Q: The target is uroporphyrinogen-III synthase from Agrococcus: MRVLIPRGGSWGDEVARLVAAAGFEPVVRPLVRTVPAEDQDALGRELARLADGGFDWLVVTSRSTVPVLPPVPGSVRVAAVGAATAAALRERGVPVDFVPARQSAAGLVAEWPVREGSAFWPRALDARPTVAEGLRRHGMRVTDVVAYRTVPVDAPALERGEPPIDAALVTSGSIARQVARLGLPAGARVIAIGEQTAEDCRALGLPVAGVAAQPSPAALVEALRASASEGA

The starting binder is a nanobody, numbered sequentially along its chain: QVQLVETGGGLVQAGGSLRLSCATSGFTIKDYYAGWYRQAPGKERELVASINFGGIAFYADSVKGRFTISRDNAKNTISLEMNSLKPDDTAVYYCNIWDLEDGEPLNWGQGTQVTVSS

Predicted complex (target, then binder):
Amino acid sequence: MRVLIPRGGSWGDEVARLVAAAGFEPVVRPLVRTVPAEDQDALGRELARLADGGFDWLVVTSRSTVPVLPPVPGSVRVAAVGAATAAALRERGVPVDFVPARQSAAGLVAEWPVREGSAFWPRALDARPTVAEGLRRHGMRVTDVVAYRTVPVDAPALERGEPPIDAALVTSGSIARQVARLGLPAGARVIAIGEQTAEDCRALGLPVAGVAAQPSPAALVEALRASASEGA
Amino acid sequence: QVQLVETGGGLVQAGGSLRLSCATSGFTIKDYYAGWYRQAPGKERELVASINFGGIAFYADSVKGRFTISRDNAKNTISLEMNSLKPDDTAVYYCNIWDLEDGEPLNWGQGTQVTVSS
């Protein structure tokens, strides 16, 4: 069983190891890449404001934001969506003041302390409005800016060329769109990293055969194993 | 193999200047963010300056106006010009680089000691 892993780097290596340990063939093929925001002036202005301590809170909802950040003043409180993002911030010397127990955008909003103040949310171009809208409902003055984009890799068509893939691990809406555009082989299945991604896949007509119990490499591969045991 | 080598540290009197240099090898730095960190005894390592792909730089409040980070993509080097040095700037200085895709610092070098005497 050949399993498409749509991201490289350390995450892709870990998933590939787990896929191989489960007895499947990992195929690491980045389908998207992270590129700078188009409006660097808007981003630069808000990053300068952050570096000057102009916000009460910095809200970080992806590890992809961390490379973009300037030195963060100690006067700025920092919220991270989950443990992996918090770890990346701490490696930069940025203390993290809040991580939700439910490690998702929804959990961050649901567990957000009720109070006034300003929040800065540097985000993906395609980020859902959940964070900004939710924090505004809590009474926060939210400033958001596009900090990075996720773009499709300009890759050759991968219709049914060299050995077809049997499954694709789909980790985001942008990955789901790329998989749909490139075309899954007949009989191939999708394993989504979470329910929101599963909904995105279904809306694109992709055959979702499993959803990871949590957004981790181990849970993703476990959902893959479970789906393969049920196939006939 | 990626390597980062910091040089240019030393002993300097307060008010003086130093220029740190970070030689990089094993890749082309133009596609990377870069930064200088420092670590004083008993303190955590902190990012004091960063510079993006387009050469836009940011500084910690403690060094703003006194330090200048720069990059020379042709030479694969990252520099930190430090002026108006204070005893509080005494630390081991480290450079690092990272990309937007992975976001993790590649490697830590041994650093270069900067000591500012009164």
């Amino acid at each position: 069983m050949r399993v498409l892993i749509p991201r490289g780097g350390s995450w892709g290596d870990e998933v590939a190891r787990l896929v191989a340990a489960a007895g499947f063939e990992p195929v690491v093929r980045p389908l998207v890449r992270t590129v700078p925001a188009e409006d660097q002036d808007a981003l630069g202005r808000e990053l300068a404001r952050l570096a000057d301590g102009g916000f009460d809170w910095l809200v970080v909802t992806s590890r992809s934001t961390v490379p973009v950040l300037p030195p963060v003043p100690g006067s700025v409180r920092v919220a991270a969506v989950g443990a992996a993002t918090a770890a990346a911030l701490r490696e930069r010397g940025v203390p993290v003041d809040f991580v939700p127990a439910r490690q998702s955008a929804a959990g961050l909003v649901a567990e957000w302390p009720v109070r006034e103040g300003s929040a800065f949310w540097p985000r993906a171009l395609d980020a859902r409005p959940t964070v900004a809208e939710g924090l505004r409902r809590h009474g926060m003055r939210v400033t958001d800016v596009v900090a990075y984009r996720t773009v499709p890799v300009d890759a050759p068509a991968l219709e049914r060329g060299e050995p077809p893939i049997d499954a694709a691990l789909v980790t985001s809406g942008s990955i789901a769109r790329q998989v749909a555009r490139l075309g899954l082989p007949a009989g191939a299945r999708v394993i989504a990293i979470g329910e929101q991604t599963a909904e995105d896949c279904r809306a694109l007509g992709l055959p979702v055969a499993g959803v990871a119990a949590q957004p981790s490499p181990a849970a993703l591969v476990e959902a893959l194993r479970a789906s393969a045991s049920e196939g006939a | 193999q990626v390597q980062l080598v910091e040089t240019g540290g030393g002993l300097v009197q307060a008010g003086g200047s130093l220029r740190l240099s970070c030689a990089t090898s094993g890749f082309t730095i133009k596609d990377y963010y870069a930064g200088w960190y420092r670590q004083a005894p008993g303190k955590e390592r902190e990012l004091v300056a960063s510079i993006n792909f387009g050469g836009i730089a940011f500084y910690a409040d403690s060094v703003k106006g006194r330090f200048t980070i720069s990059r020379d993509n042709a030479k694969n080097t990252i520099s930190l010009e430090m002026n108006s040095l204070k005893p509080d700037d005494t630390a081991v200085y480290y450079c690092n680089i990272w990309d937007l895709e992975d976001g993790e610092p590649l490697n830590w070098g041994q650093g270069t000691q900067v000591t500012v005497s009164s």

A: Every structure and binding outcome here is computed rather than measured.

Q: Does methionine in place of the binder's Leu100 hurt binding?

A: No, predicted binding is essentially unchanged, so the starting design remains the incumbent. In CDR3, leucine rests against target Thr34, Val35, Pro36, Pro67 and Tyr148. Methionine trades Pro67 for Val68, suggesting that either flexible or branched hydrophobic side chains can cover this patch.

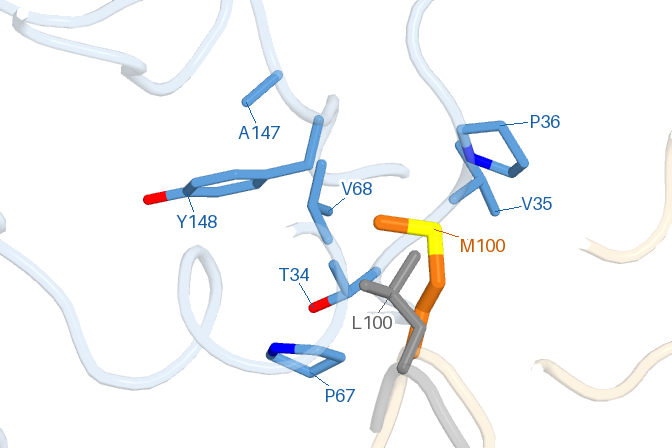
Methionine (orange) in place of Leu100 (gray), with target residues in blue, including Pro36, Pro67 and Val68. Each close-up shows one of several predicted models, with close polar atoms joined by dashes; the text goes by what most predictions agree on, which may be fewer bonds.

Q: Does threonine in place of Phe58 improve binding?

A: No, it makes predicted binding far worse. This CDR2 ring lies against target Leu47, Ala48 and Pro70, and without it no reliable pose emerges. Threonine is probably too small and polar for that nonpolar surface.

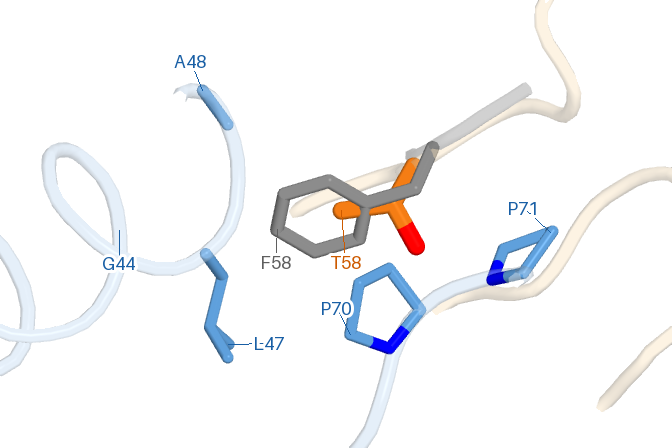
Threonine in place of Phe58, with target Leu47, Ala48 and Pro70.

Q: What is the net effect of serine in place of Lys30, tyrosine in place of Phe58 and methionine in place of Leu100?

A: A net loss in predicted binding. Position 30, in CDR1, has no consistent target contact either way. Tyr58 loses target Ala48, while Met100 gains Val68 but loses Pro67 and Tyr148. Since methionine alone is neutral, tyrosine's added hydroxyl is a suspect, though its effect is not isolated.

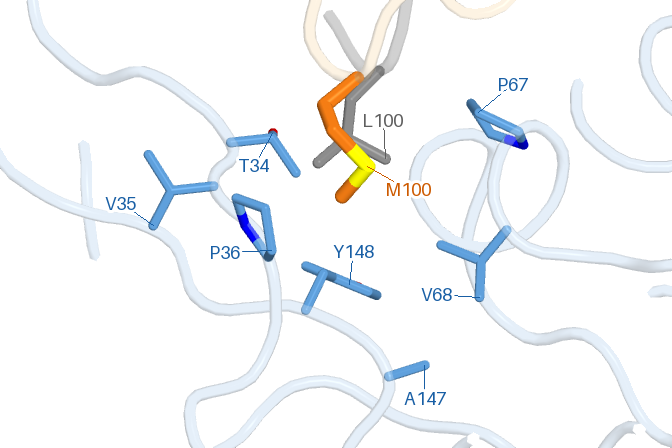
Methionine in place of Leu100, with target Thr34, Val35, Pro36 and Val68.

Q: Does threonine in place of Glu101 make a better or a worse binder?

A: A better one, as predicted, and it becomes the incumbent. The CDR3 glutamate hydrogen-bonds to target Thr34, whereas threonine only grazes Arg33 and Thr34. Elsewhere, binder Trp98 loses a hydrogen bond, but an unfavorable approach between binder Asp61 and target Asp52 also disappears. That relief may help, though the local contacts do not explain the gain.

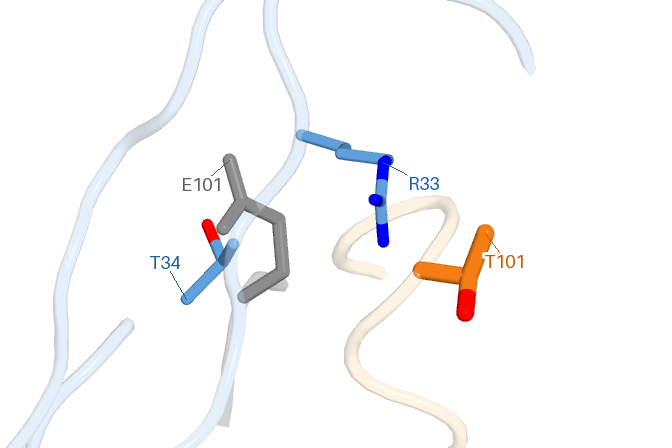
Threonine in place of Glu101, with target Arg33 and Thr34 and the old binder laid onto the new pose.

Q: With threonine in place of Ser50, tryptophan in place of Phe58 and asparagine in place of Leu100, is the complex more or less stable?

A: Far less stable in the prediction, with no dependable pose. Ser50, in CDR2, only brushes target Leu69, Pro70 and Pro71, but the other swaps alter established hydrophobic contacts. Tryptophan may be too bulky or asparagine too polar; their effects cannot be separated.

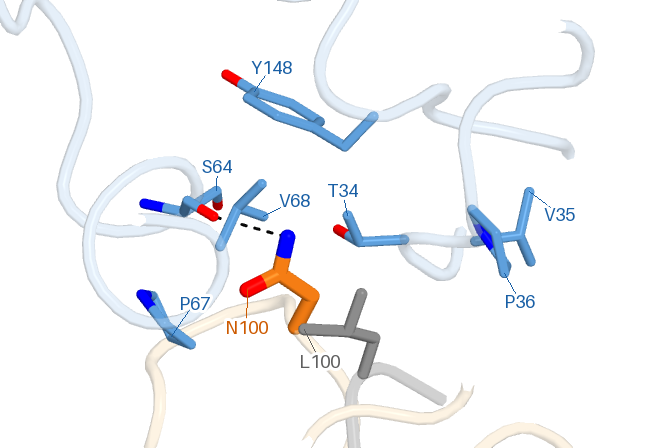
Asparagine in place of Leu100, with target Thr34, Pro36 and Pro67.

Q: Does serine in place of Phe53 hurt binding?

A: No, it is predicted to help, and the incumbent now carries Ser53 and Thr101. The CDR2 ring sits against target Pro36, which serine hardly reaches, but binder Glu104 gains a hydrogen bond to the backbone of target Ser10. Removing bulk may let the nanobody settle differently.

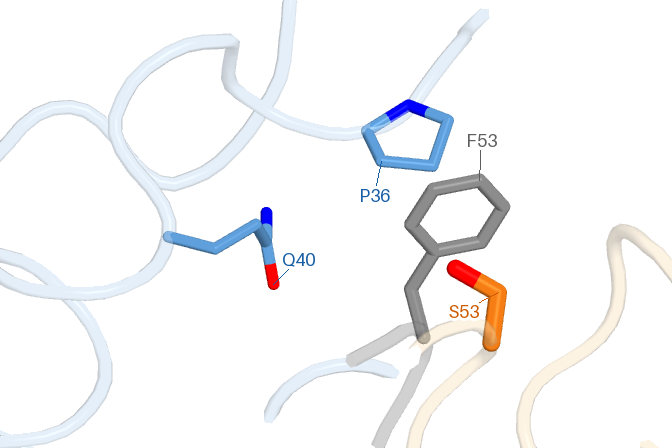
Serine in place of Phe53, with target Pro36 and Gln40.

Q: Does arginine in place of Glu104 improve binding?

A: No, predicted binding is far worse. This CDR3 glutamate forms a salt bridge with target Arg63 and hydrogen-bonds to Ser10. Arginine finds a salt bridge with target Glu91, but gives up those bonds and puts positive charge beside Arg63. The site appears to favor an acid.

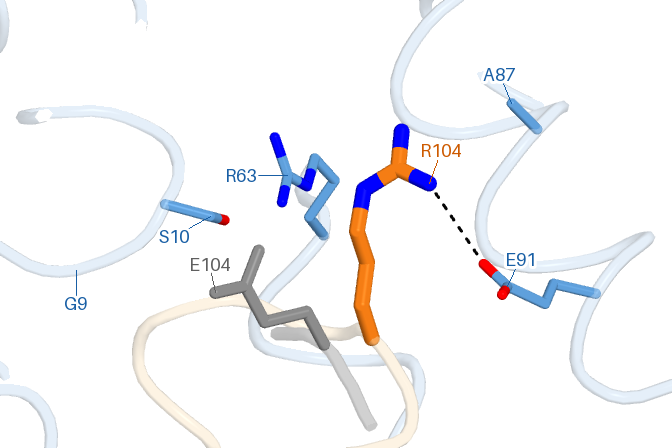
Arginine in place of Glu104, with target Ser10, Arg63 and Glu91.

Q: What is the net effect of glycine in place of Ala34, aspartate in place of Asn52 and asparagine in place of Phe58?

A: A large predicted loss, leaving no trustworthy pose. Binder Ala34, in CDR1, has no steady target contact, and Asn52, in CDR2, merely skims target Gln40. Losing the Phe58 ring could be enough, as the threonine swap suggests, but the other changes may contribute.

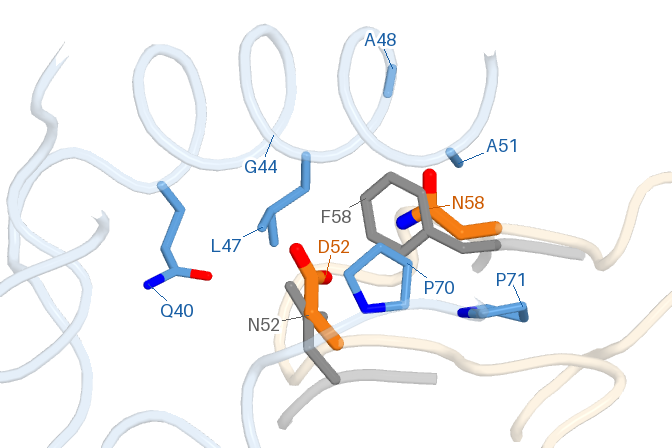
Asparagine in place of Phe58 and aspartate in place of Asn52, with target Gln40, Leu47 and Pro70.

Q: Do serine in place of Trp98, leucine in place of Glu104 and asparagine in place of Pro105 make a better or a worse binder?

A: A much worse one, by prediction. Trp98 spans target Val66, Pro67, Glu91 and Arg92, while serine keeps only Pro67. Leu104 loses the bonds to target Ser10 and Arg63, and Asn105 loses proline's contact with Glu91. All three CDR3 swaps strip contacts, so none can be singled out.

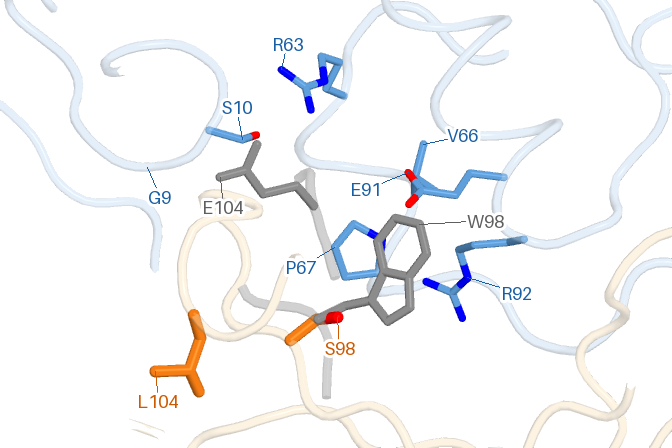
Serine in place of Trp98 and leucine in place of Glu104, with target Ser10, Arg63, Pro67 and Arg92.

Q: With glycine in place of Tyr33, phenylalanine in place of Trp98 and threonine in place of Asp99, is the complex more or less stable?

A: Much less stable as modelled, and no convincing pose remains. Tyr33, in CDR1, covers target Pro67 and Val68, while Asp99 scarcely meets Pro67. Deleting one ring and shrinking another plausibly undermines the packing around that proline, although the swaps are confounded.

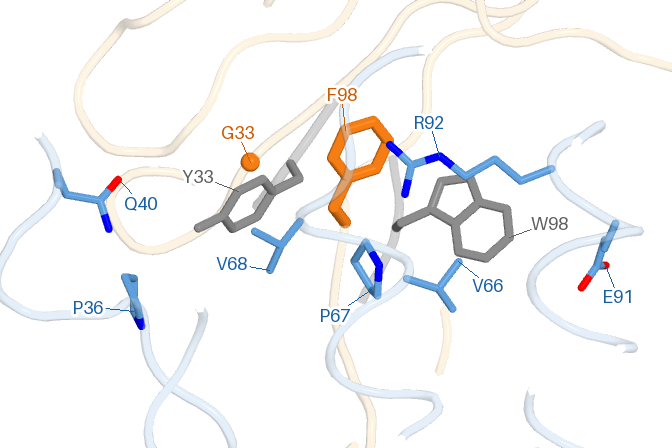
Phenylalanine in place of Trp98 and glycine in place of Tyr33, with target Pro67, Val68 and Arg92.

Q: Does threonine in place of Trp98 hurt binding?

A: Yes, it hurts predicted binding. Threonine retains target Pro67 but loses Val66, Glu91 and Arg92. Binder Leu106 takes over from Pro105 against Glu91, and Thr101 loses a hydrogen bond it has by now formed with the target Thr34 backbone. A small side chain apparently cannot replace the broad indole ring.

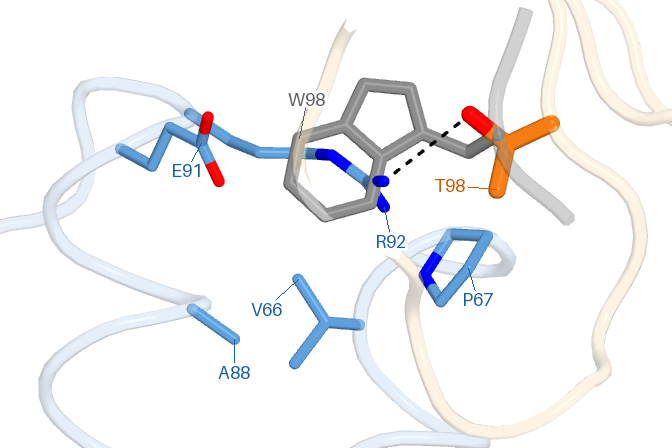
Threonine in place of Trp98, with target Val66, Pro67, Glu91 and Arg92.

Q: Do leucine in place of Asn52, histidine in place of Tyr59 and asparagine in place of Asp102 improve binding?

A: Yes, in the prediction, and all three join the incumbent. Leu52 nestles against target Leu47, a hydrophobic contact asparagine lacks. His59, in CDR2, only grazes target Pro71, as tyrosine does. Asn102, in CDR3, keeps the backbone hydrogen bond to target Arg63 and adds contact with Gly9. Binder Tyr33 also gains target Pro36, while Tyr37 loses a hydrogen bond to Arg92. Extra packing may explain the gain, but the credit belongs to the set.

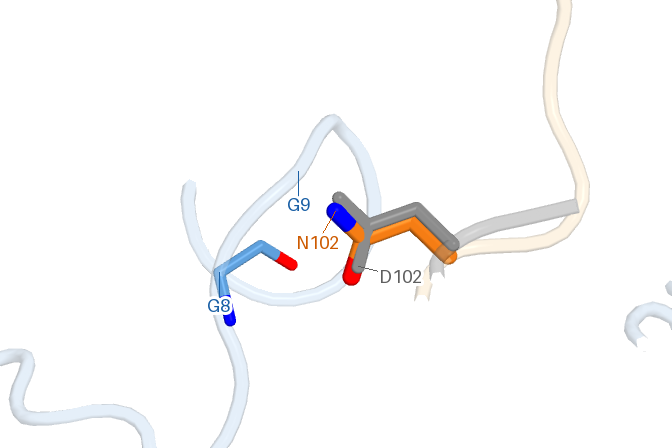
Asparagine in place of Asp102, with target Gly8 and Gly9.

Q: What is the net effect of tyrosine in place of Trp98?

A: A net loss in predicted binding. Tryptophan now touches target Val66, Pro67, Ala88, Glu91 and Arg92, and tyrosine holds only Pro67. Being aromatic seems insufficient; the size and shape of the double ring probably matter.

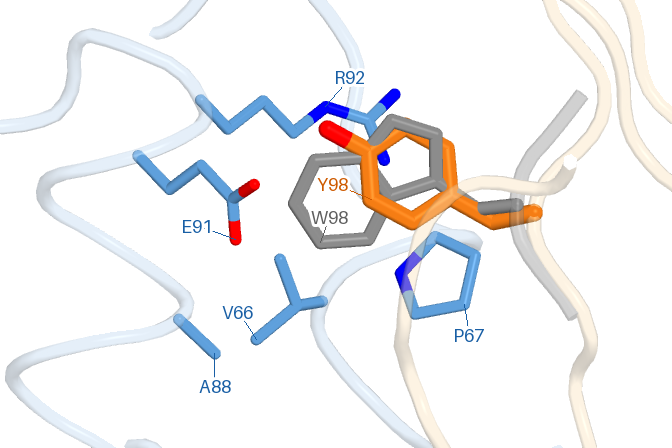
Tyrosine in place of Trp98, with target Val66, Pro67, Ala88, Glu91 and Arg92.

Q: Does phenylalanine in place of Leu52 make a better or a worse binder?

A: Neither; predicted binding stays comparable, and the incumbent keeps leucine. The ring leaves target Leu47 for Pro36 and Gln40. Binder Asp31 replaces Tyr33 against Pro36, and binder Tyr37 and Trp108 gain hydrogen bonds to target Arg92 and Glu91. The exchanges appear to balance.

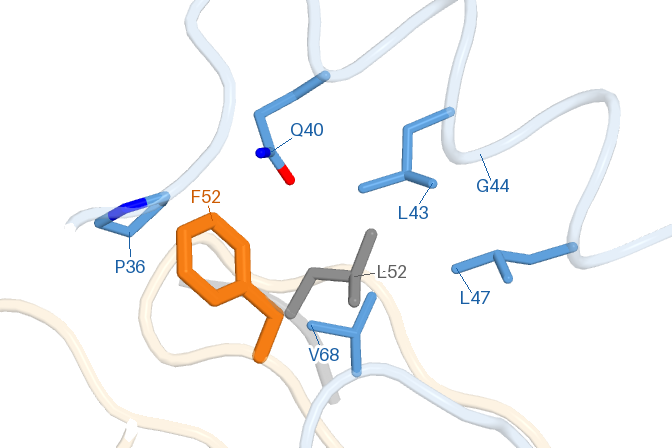
Phenylalanine in place of Leu52, with target Pro36, Gln40 and Leu47.

Q: With threonine in place of Ala34, is the complex more or less stable?

A: About equally stable as modelled, so alanine stays. Neither side chain keeps contact with the target. Binder Tyr37 and Trp108 gain the same hydrogen bonds as in the previous variant, and Ser53 meets target Pro36, without evident benefit.

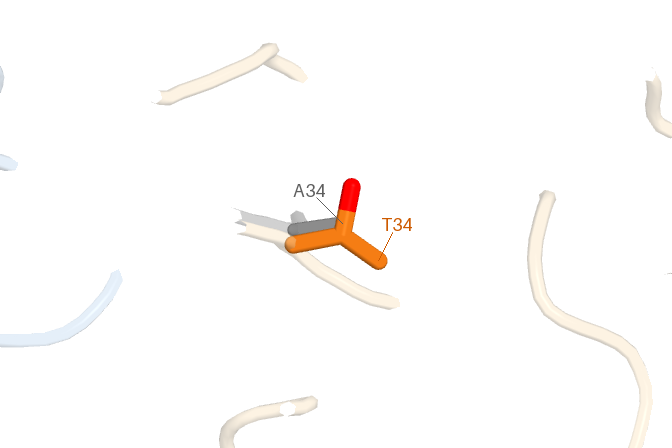
Threonine in place of Ala34, with no target residue close enough to draw.

Q: Which design comes out best overall?

A: The incumbent with Leu52, Ser53, His59, Thr101 and Asn102, which has a confidently modelled interface and is predicted to bind far better than the start: QVQLVETGGGLVQAGGSLRLSCATSGFTIKDYYAGWYRQAPGKERELVASILSGGIAFHADSVKGRFTISRDNAKNTISLEMNSLKPDDTAVYYCNIWDLTNGEPLNWGQGTQVTVSS

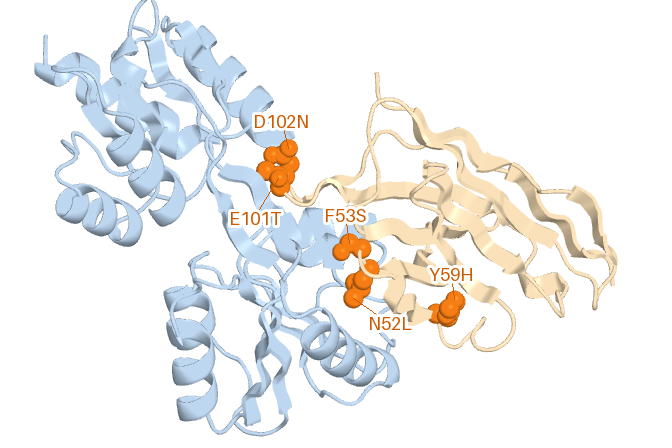
The final complex, with the target pale blue, the binder pale orange and side chains that differ from the start as orange spheres.

Q: What does this target want from a binder?

A: The predictions favor broad hydrophobic packing: binder Phe58 against target Leu47, Ala48 and Pro70, and Trp98 reaching from target Val66 and Pro67 to Arg92. Binder Tyr33 and Leu100 cover target Pro36 and Pro67, though neither is shown to be essential on its own. Position 100 also accepts methionine, and position 52 takes leucine or phenylalanine.

On the polar side, they favor glutamate at binder position 104, facing target Arg63 and Ser10, with the smaller serine at 53 and threonine at 101. The swaps to avoid are small polar residues at 58, smaller side chains at 98, even aromatic ones, and positive charge at 104.